Designing a minibinder against a bacterial dehydratase

The surface this binder covers combines an exposed strand, a helical stretch carrying both acidic and small nonpolar residues, and loops bearing proline, phenylalanine and leucine. It belongs to (3R)-hydroxymyristoyl-ACP dehydratase from Cytophagales, an enzyme of fatty acid synthesis.

Target sequence: MKLVPIHKGEELFRYIPQRPPFVLVDVLYEKGALHVVSGFTINKDNPLLERGLLTEGGLVENIAQTAALFAGVRFADQGLAVPIGYIAGIKDLEIKQLPAAGTSIYTRTTLTHDLVNIQVVEGEVFDEQDQLIARCELRIFIKGDE

Starting binder, 72 residues: EDYRRLSMPLRGLQATLIVSDEGRVLGLLLMDPEKKTARIVKVKVKIREDDIEIIFEDGTSEVVPKSEIPGF

Every structure and every change in binding described here is a computational prediction, not an experimental observation.

At the start, the binder's Tyr3 forms a backbone hydrogen bond with target Ile90 and rests against Ile90 and Leu93. Its Arg5, Ile18 and Leu26 meet the target's helical stretch, while Leu29, Met31, Ala38 and Ile40 lie against the loops. Each candidate adds one or two mutations to the running best and is compared with it.

What does D32N, in the binder's third strand, do?

Result: It is predicted to be neutral and is not kept. Asp32 only grazes target Phe22, and Asn32 has no stable contact, so the charge here seems to matter little.

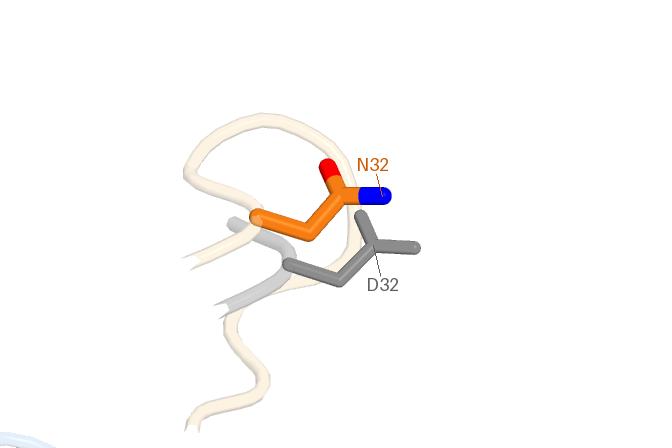
D32N, with no target residue near enough to draw; in the close-ups, old side chains are gray, new ones orange and target residues blue. Throughout, dashed lines are the polar contacts of just the one model drawn; the text follows the consensus of the predictions, so the two can differ.

How does E1D, at the binder's N-terminus, fare?

Result: Predicted affinity is about the same, and Glu1 stays. The shorter Asp1 loses the backbone hydrogen bond to target Leu93, and binder Asp2 loses its bond to the backbone of Asp92. These terminal bonds appear to contribute little.

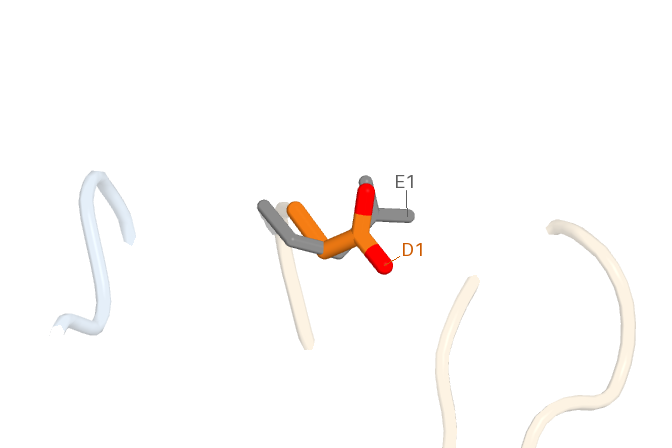
E1D, with no target residue close enough to show.

What follows from G71F, in the binder's C-terminal loop?

Result: The candidate comes out ahead in the prediction and becomes the running best. Gly71 merely brushes target Ala88, whereas Phe71 lies against Tyr86 and Phe141. The new ring probably helps by covering aromatic surface that glycine, with no side chain, cannot reach.

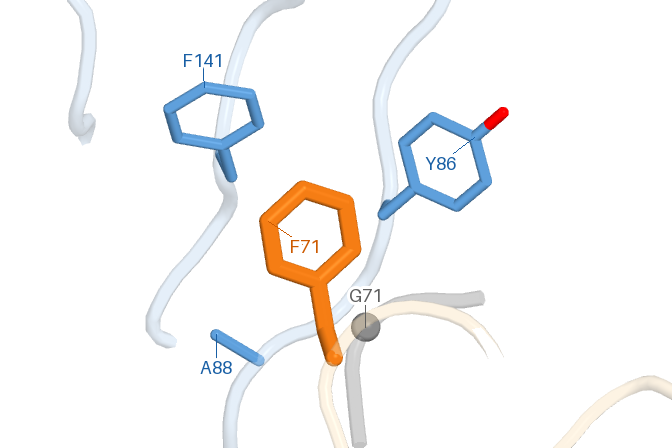
G71F with target Tyr86, Ala88 and Phe141.

What happens when D2R reverses a charge in the binder's N-terminal loop?

Result: The candidate is a poorer predicted binder and is dropped. Asp2 forms a salt bridge with target Lys91 and a hydrogen bond to the backbone of Asp92, though it also sits near that residue's negative charge. With Arg2 the model cannot place the binder reliably, so repulsion from Lys91 is a plausible cause but an uncertain one.

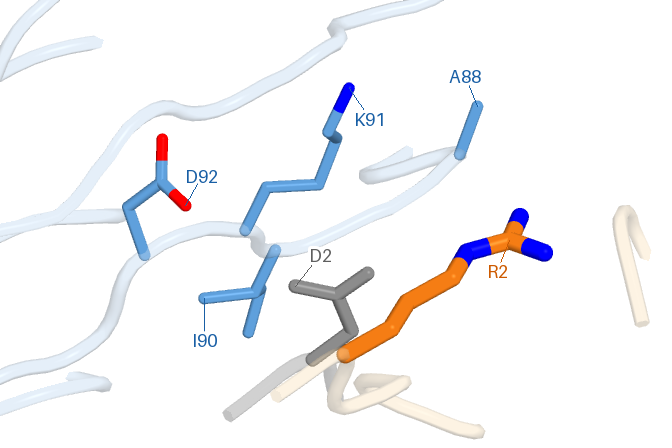
D2R with target Ala88, Ile90, Lys91 and Asp92.

How do R5I and L26M, in the binder's first and third strands, perform together?

Result: The pair falls far behind in the prediction and is discarded. In the running best, Arg5 forms a salt bridge with target Glu61 and touches Ala64 and Ile87, while Leu26 rests on Glu56 and shares a backbone hydrogen bond with Gly57. The candidate has no dependable docked structure. Isoleucine cannot make the salt bridge, but the loss cannot be assigned to either mutation alone.

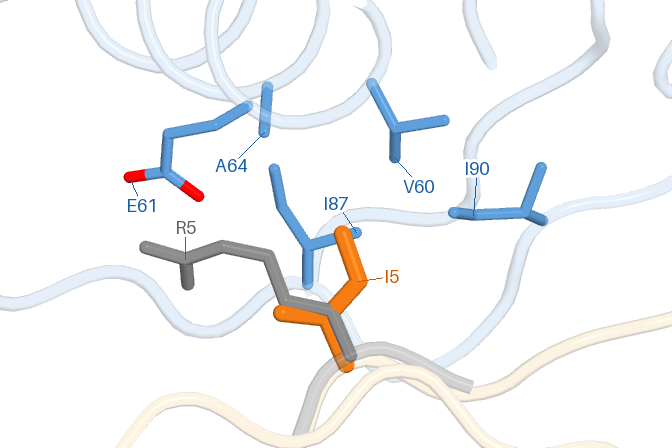
R5I with target Val60, Glu61, Ala64, Ile87 and Ile90.

What does the binder make of a larger ring, with F71W?

Result: The candidate finishes level in the prediction, so Phe71 remains. Trp71 meets the same target residues, Tyr86 and Phe141, suggesting that there is room for extra bulk but nothing more to gain from it.

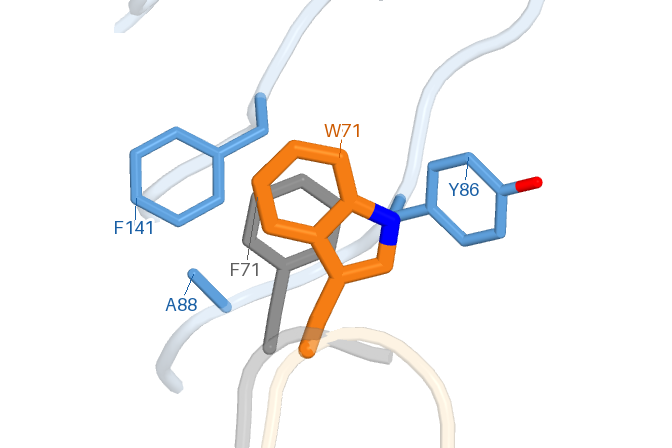
F71W with target Tyr86, Ala88 and Phe141.

What comes of combining D2T, in the binder's N-terminal loop, with I40A, in its fourth strand?

Result: Predicted affinity increases, and both mutations enter the running best. Thr2 still leans on target Lys91, but the salt bridge, the hydrogen bond to Asp92 and the like-charge pairing with Asp92 all disappear. Ile40 rests on target Leu48, while Ala40 only skims Pro47 and Leu48. Binder Glu1 also loses its backbone bond to Leu93. Relief of repulsion or crowding might outweigh these losses, but neither mutation is tested alone.

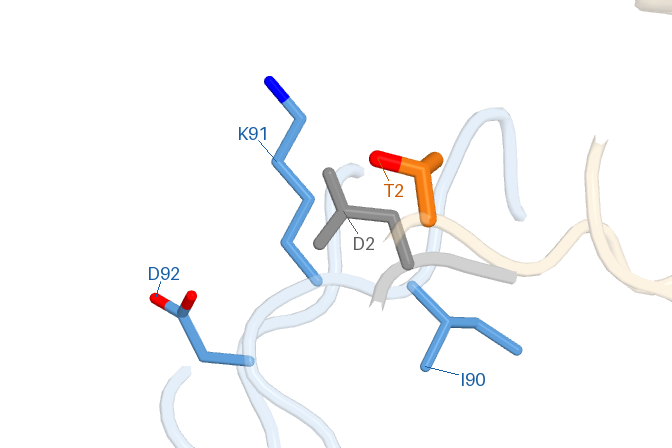
D2T with target Ile90, Lys91 and Asp92.

How does F71Y, which adds a hydroxyl to the binder's ring, compare?

Result: It is predicted to be neutral and is not adopted. Tyr71 also sits against target Tyr86 and Phe141. With all three aromatic residues performing alike, the ring itself seems to be what counts.

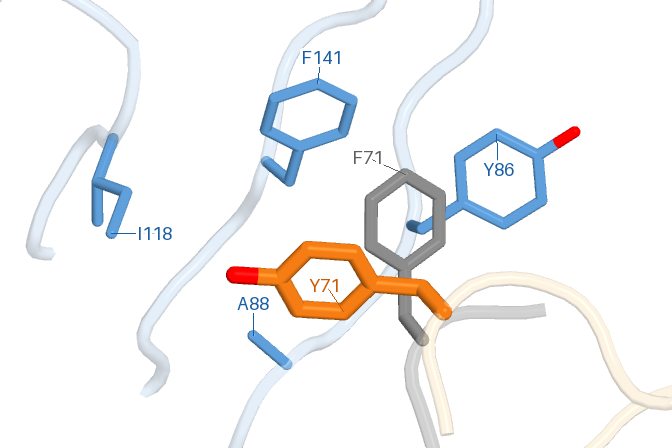
F71Y with target Tyr86, Ala88, Ile118 and Phe141.

What is the effect of L26Q, in the binder's third strand?

Result: The candidate is far less likely to bind, by the model, and Leu26 stays. Leucine lies against target Glu56, with its backbone bonded to Gly57, but glutamine yields no trustworthy pose. Since glutamine could make the same backbone bond, the likely loss is leucine's branched, nonpolar side chain.

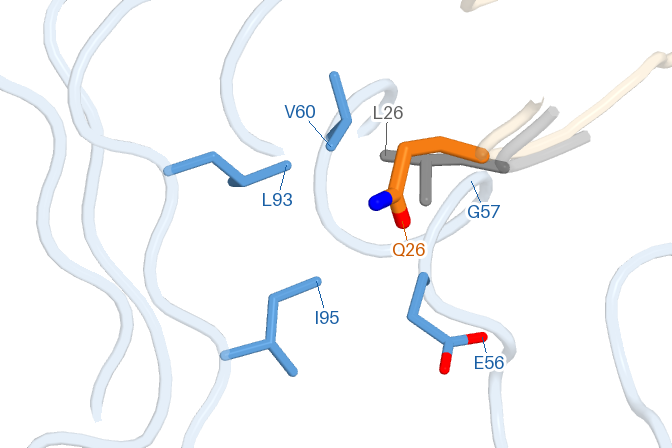
L26Q with target Glu56, Gly57, Val60, Leu93 and Ile95.

And what of L26K, at the same binder position?

Result: Predicted affinity decreases, and the mutation is set aside. Lys26 keeps the contacts with target Glu56 and Gly57, reaches Leu93 and adds a salt bridge to Glu56. The contact pattern alone does not explain the decline. Perhaps the salt bridge only partly repays the cost of taking a charge out of water and giving up leucine's fit.

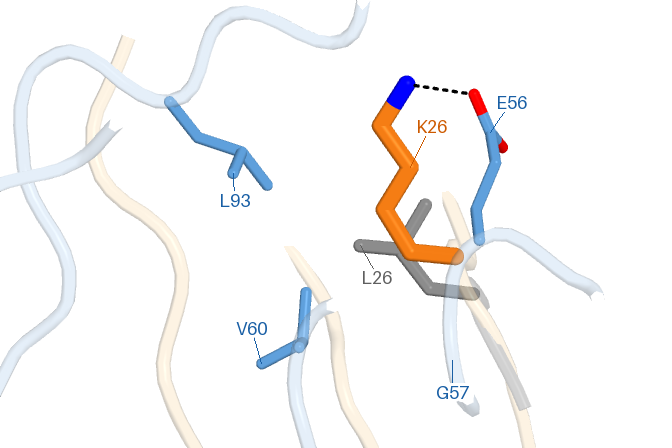
L26K with target Glu56, Gly57, Val60 and Leu93.

Where does L29V, further along the binder's third strand, lead?

Result: This candidate is a better predicted binder and takes over as the running best. Leu29 and Val29 both contact target Phe22 and Leu48, so no new partner accounts for the gain. Valine branches at its beta carbon and generally favors strands, so it may steady the binder while still covering this nonpolar patch.

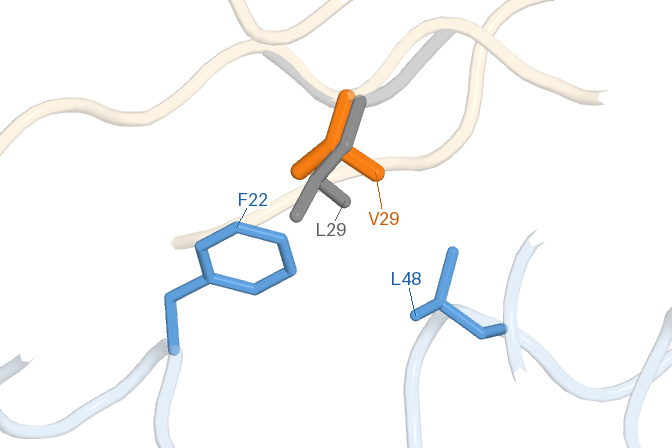
L29V with target Phe22 and Leu48.

What does I18N do in the binder's second strand?

Result: Predicted affinity decreases sharply, and Ile18 is retained. Isoleucine presses against target Gly57 and Val60, whereas Asn18 has only glancing contact with them and with Glu61 and Ile90. A new salt bridge from binder Lys42 to target Glu50 and a contact from binder Arg5 to Ala64 do not make up the difference. A smaller, polar amide is probably a poor cover for this nonpolar face of the helix.

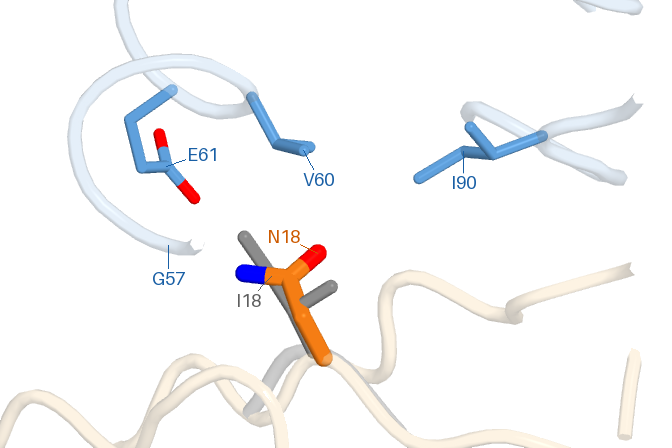
I18N with target Gly57, Val60, Glu61 and Ile90.

How does T2W, which puts a large ring in the binder's N-terminal loop, turn out?

Result: The candidate is about as likely to bind, by the model, and Thr2 stays. Trp2 keeps the contact with target Lys91 and extends to Gly89 and Arg139. Touching more of this largely polar surface evidently brings little reward.

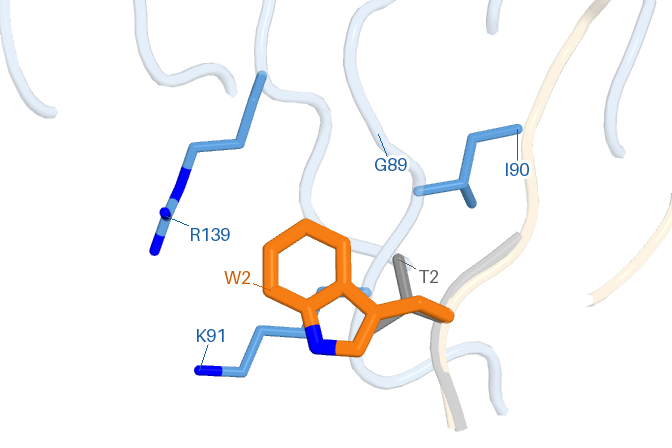
T2W with target Gly89, Ile90, Lys91 and Arg139.

What happens when the binder takes I18L and L26S together?

Result: The candidate is a much poorer predicted binder, and neither mutation is kept. Ile18 and Leu26 together cover target Glu56, Gly57 and Val60, and with both replaced the model finds no convincing placement. Serine fits the pattern of polar residues faring badly at position 26, but this pair cannot show whether leucine alone would be tolerated at 18.

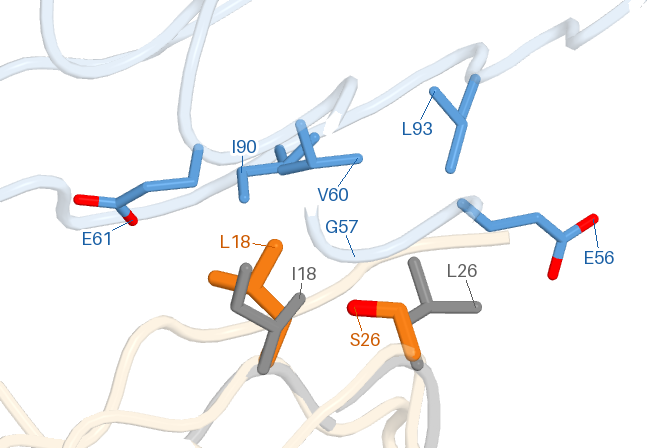
I18L and L26S, laid onto the earlier design's pose, with target Glu56, Gly57, Val60, Glu61, Ile90 and Leu93.

What does T16I bring to the binder's second strand?

Result: It is predicted to be beneficial and joins the running best. Thr16 and Ile16 both lie against target Phe22, so the partner is unchanged. Isoleucine keeps threonine's strand-friendly branching but replaces the hydroxyl with hydrocarbon, which probably suits the aromatic ring better.

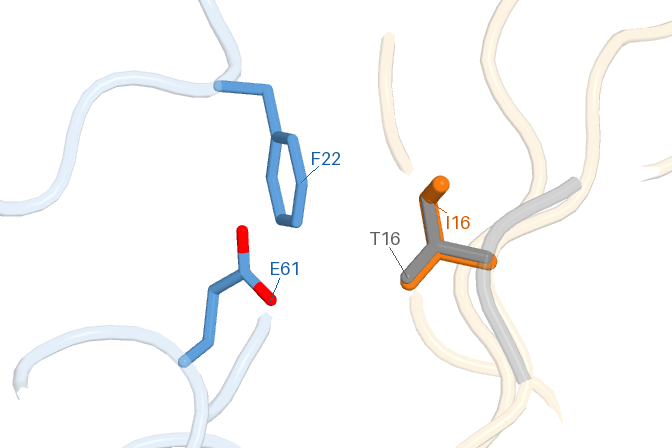
T16I with target Phe22 and Glu61.

How do T2F and A38F, in the binder's N-terminal loop and fourth strand, fare as a pair?

Result: Predicted affinity hardly moves, and the running best is unchanged. Phe2 adds target Gly89 to the existing Lys91 contact. Ala38 rests on target Pro21, and Phe38 spreads over Phe22, Pro47 and Leu48 as well, but binder Val29 loses its contact with Leu48. The new ring may simply take over surface already covered, although the separate effects of the mutations are unknown.

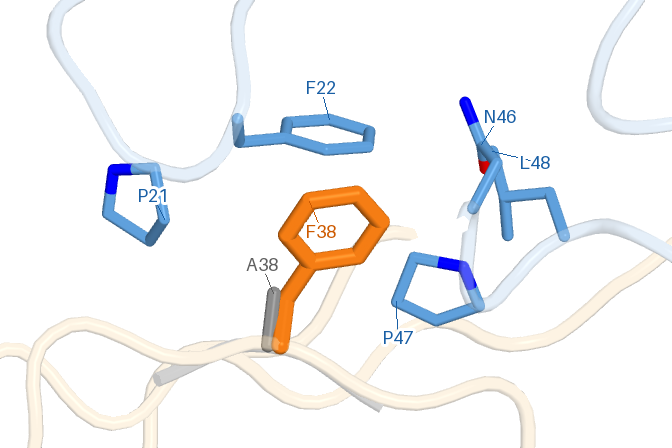
A38F with target Pro21, Phe22, Asn46, Pro47 and Leu48.

What does E1D do in the binder as it now stands?

Result: It is again predicted to be neutral and is left out. Glu1 and Asp1 both make only faint contact with target Ile90, Lys91 and Asp92, so the length of this side chain appears unimportant.

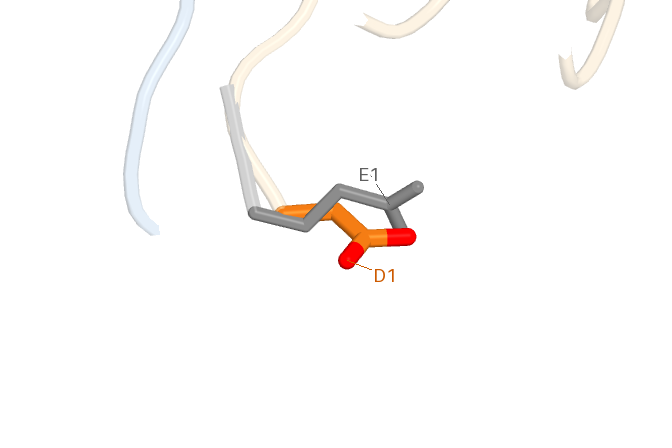
E1D, with no target residue within drawing range.

What is the outcome of A38N, in the binder's fourth strand?

Result: The candidate comes out behind in the prediction, so Ala38 remains. Asn38 keeps alanine's contact with target Pro21 and adds a hydrogen bond to its backbone. That bond may not offset the cost of stripping water from an amide among nonpolar residues. Size seems a less likely cause, since the larger phenylalanine is tolerated in the earlier pair.

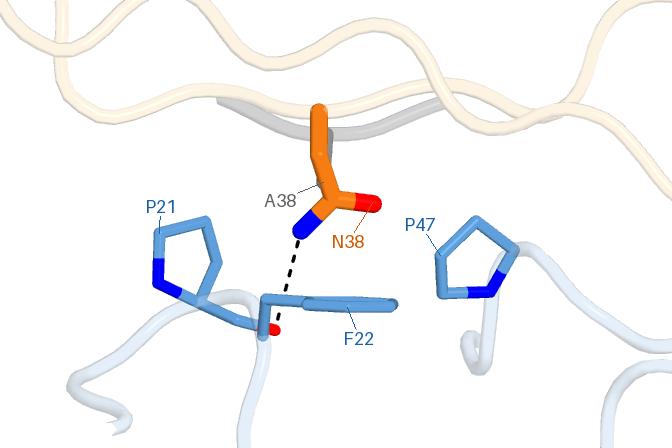
A38N with target Pro21, Phe22 and Pro47.

What does G27A, adding a methyl group to the binder's third strand, change?

Result: The candidate is more likely to bind, by the model, and becomes the running best. Gly27 has no lasting contact, while Ala27 lightly touches target Leu48 and Gly57, and binder Ile18 no longer rests on Gly57. Such small shifts do not clearly explain the gain. The methyl may fill a small gap or stiffen the strand.

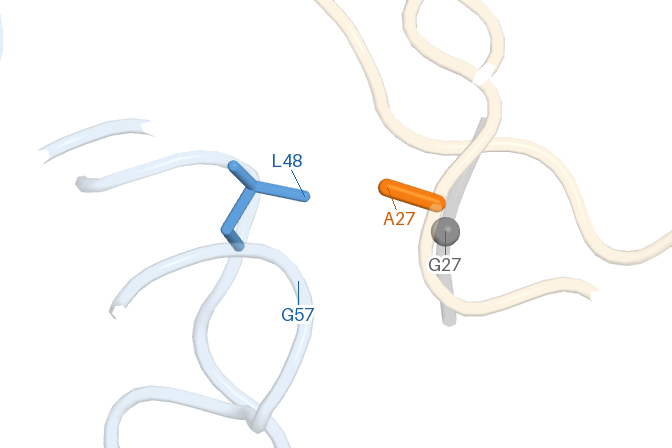
G27A with target Leu48 and Gly57.

The best design overall carries D2T, T16I, G27A, L29V, I40A and G71F. It is a far better predicted binder than the start, and its interface is modelled with confidence.

Final binder: ETYRRLSMPLRGLQAILIVSDEGRVLALVLMDPEKKTARAVKVKVKIREDDIEIIFEDGTSEVVPKSEIPFF

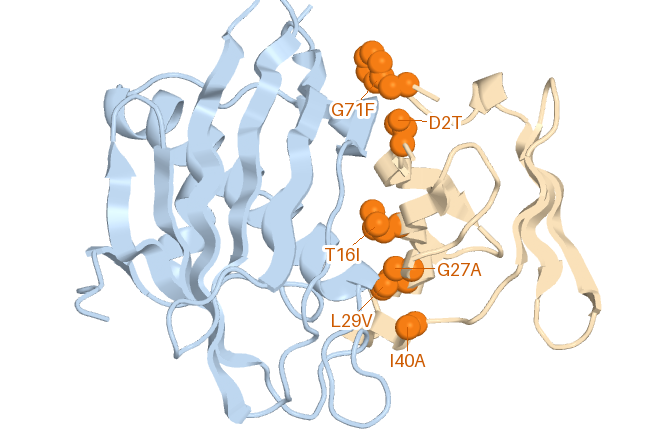
The final complex, with the target pale blue, the binder pale orange and the side chains that differ from the start as orange spheres.

For this target, the predictions favor nonpolar cover of the helical stretch, with binder Ile18 against Val60 and Leu26 against Glu56. In the final model, binder Arg5 and Arg24 add salt bridges to Glu61 and Glu56, and Tyr3 keeps its backbone bond to Ile90, though none of these three is tested alone.

Around target Pro21, Phe22 and Leu48, the model prefers modest nonpolar side chains on the binder: isoleucine at 16, valine at 29 and alanine at 27 and 38, alongside the untested Met31. Target Tyr86 and Phe141 favor an aromatic residue at binder position 71, where phenylalanine is enough. Binder positions 1 and 32 appear indifferent to the conservative changes tried, and position 2 accepts uncharged residues both small and large.

The predictions argue against arginine at binder position 2, beside target Lys91, and against polar or charged replacements at 18, 26 and 38, even those that gain a hydrogen bond or a salt bridge.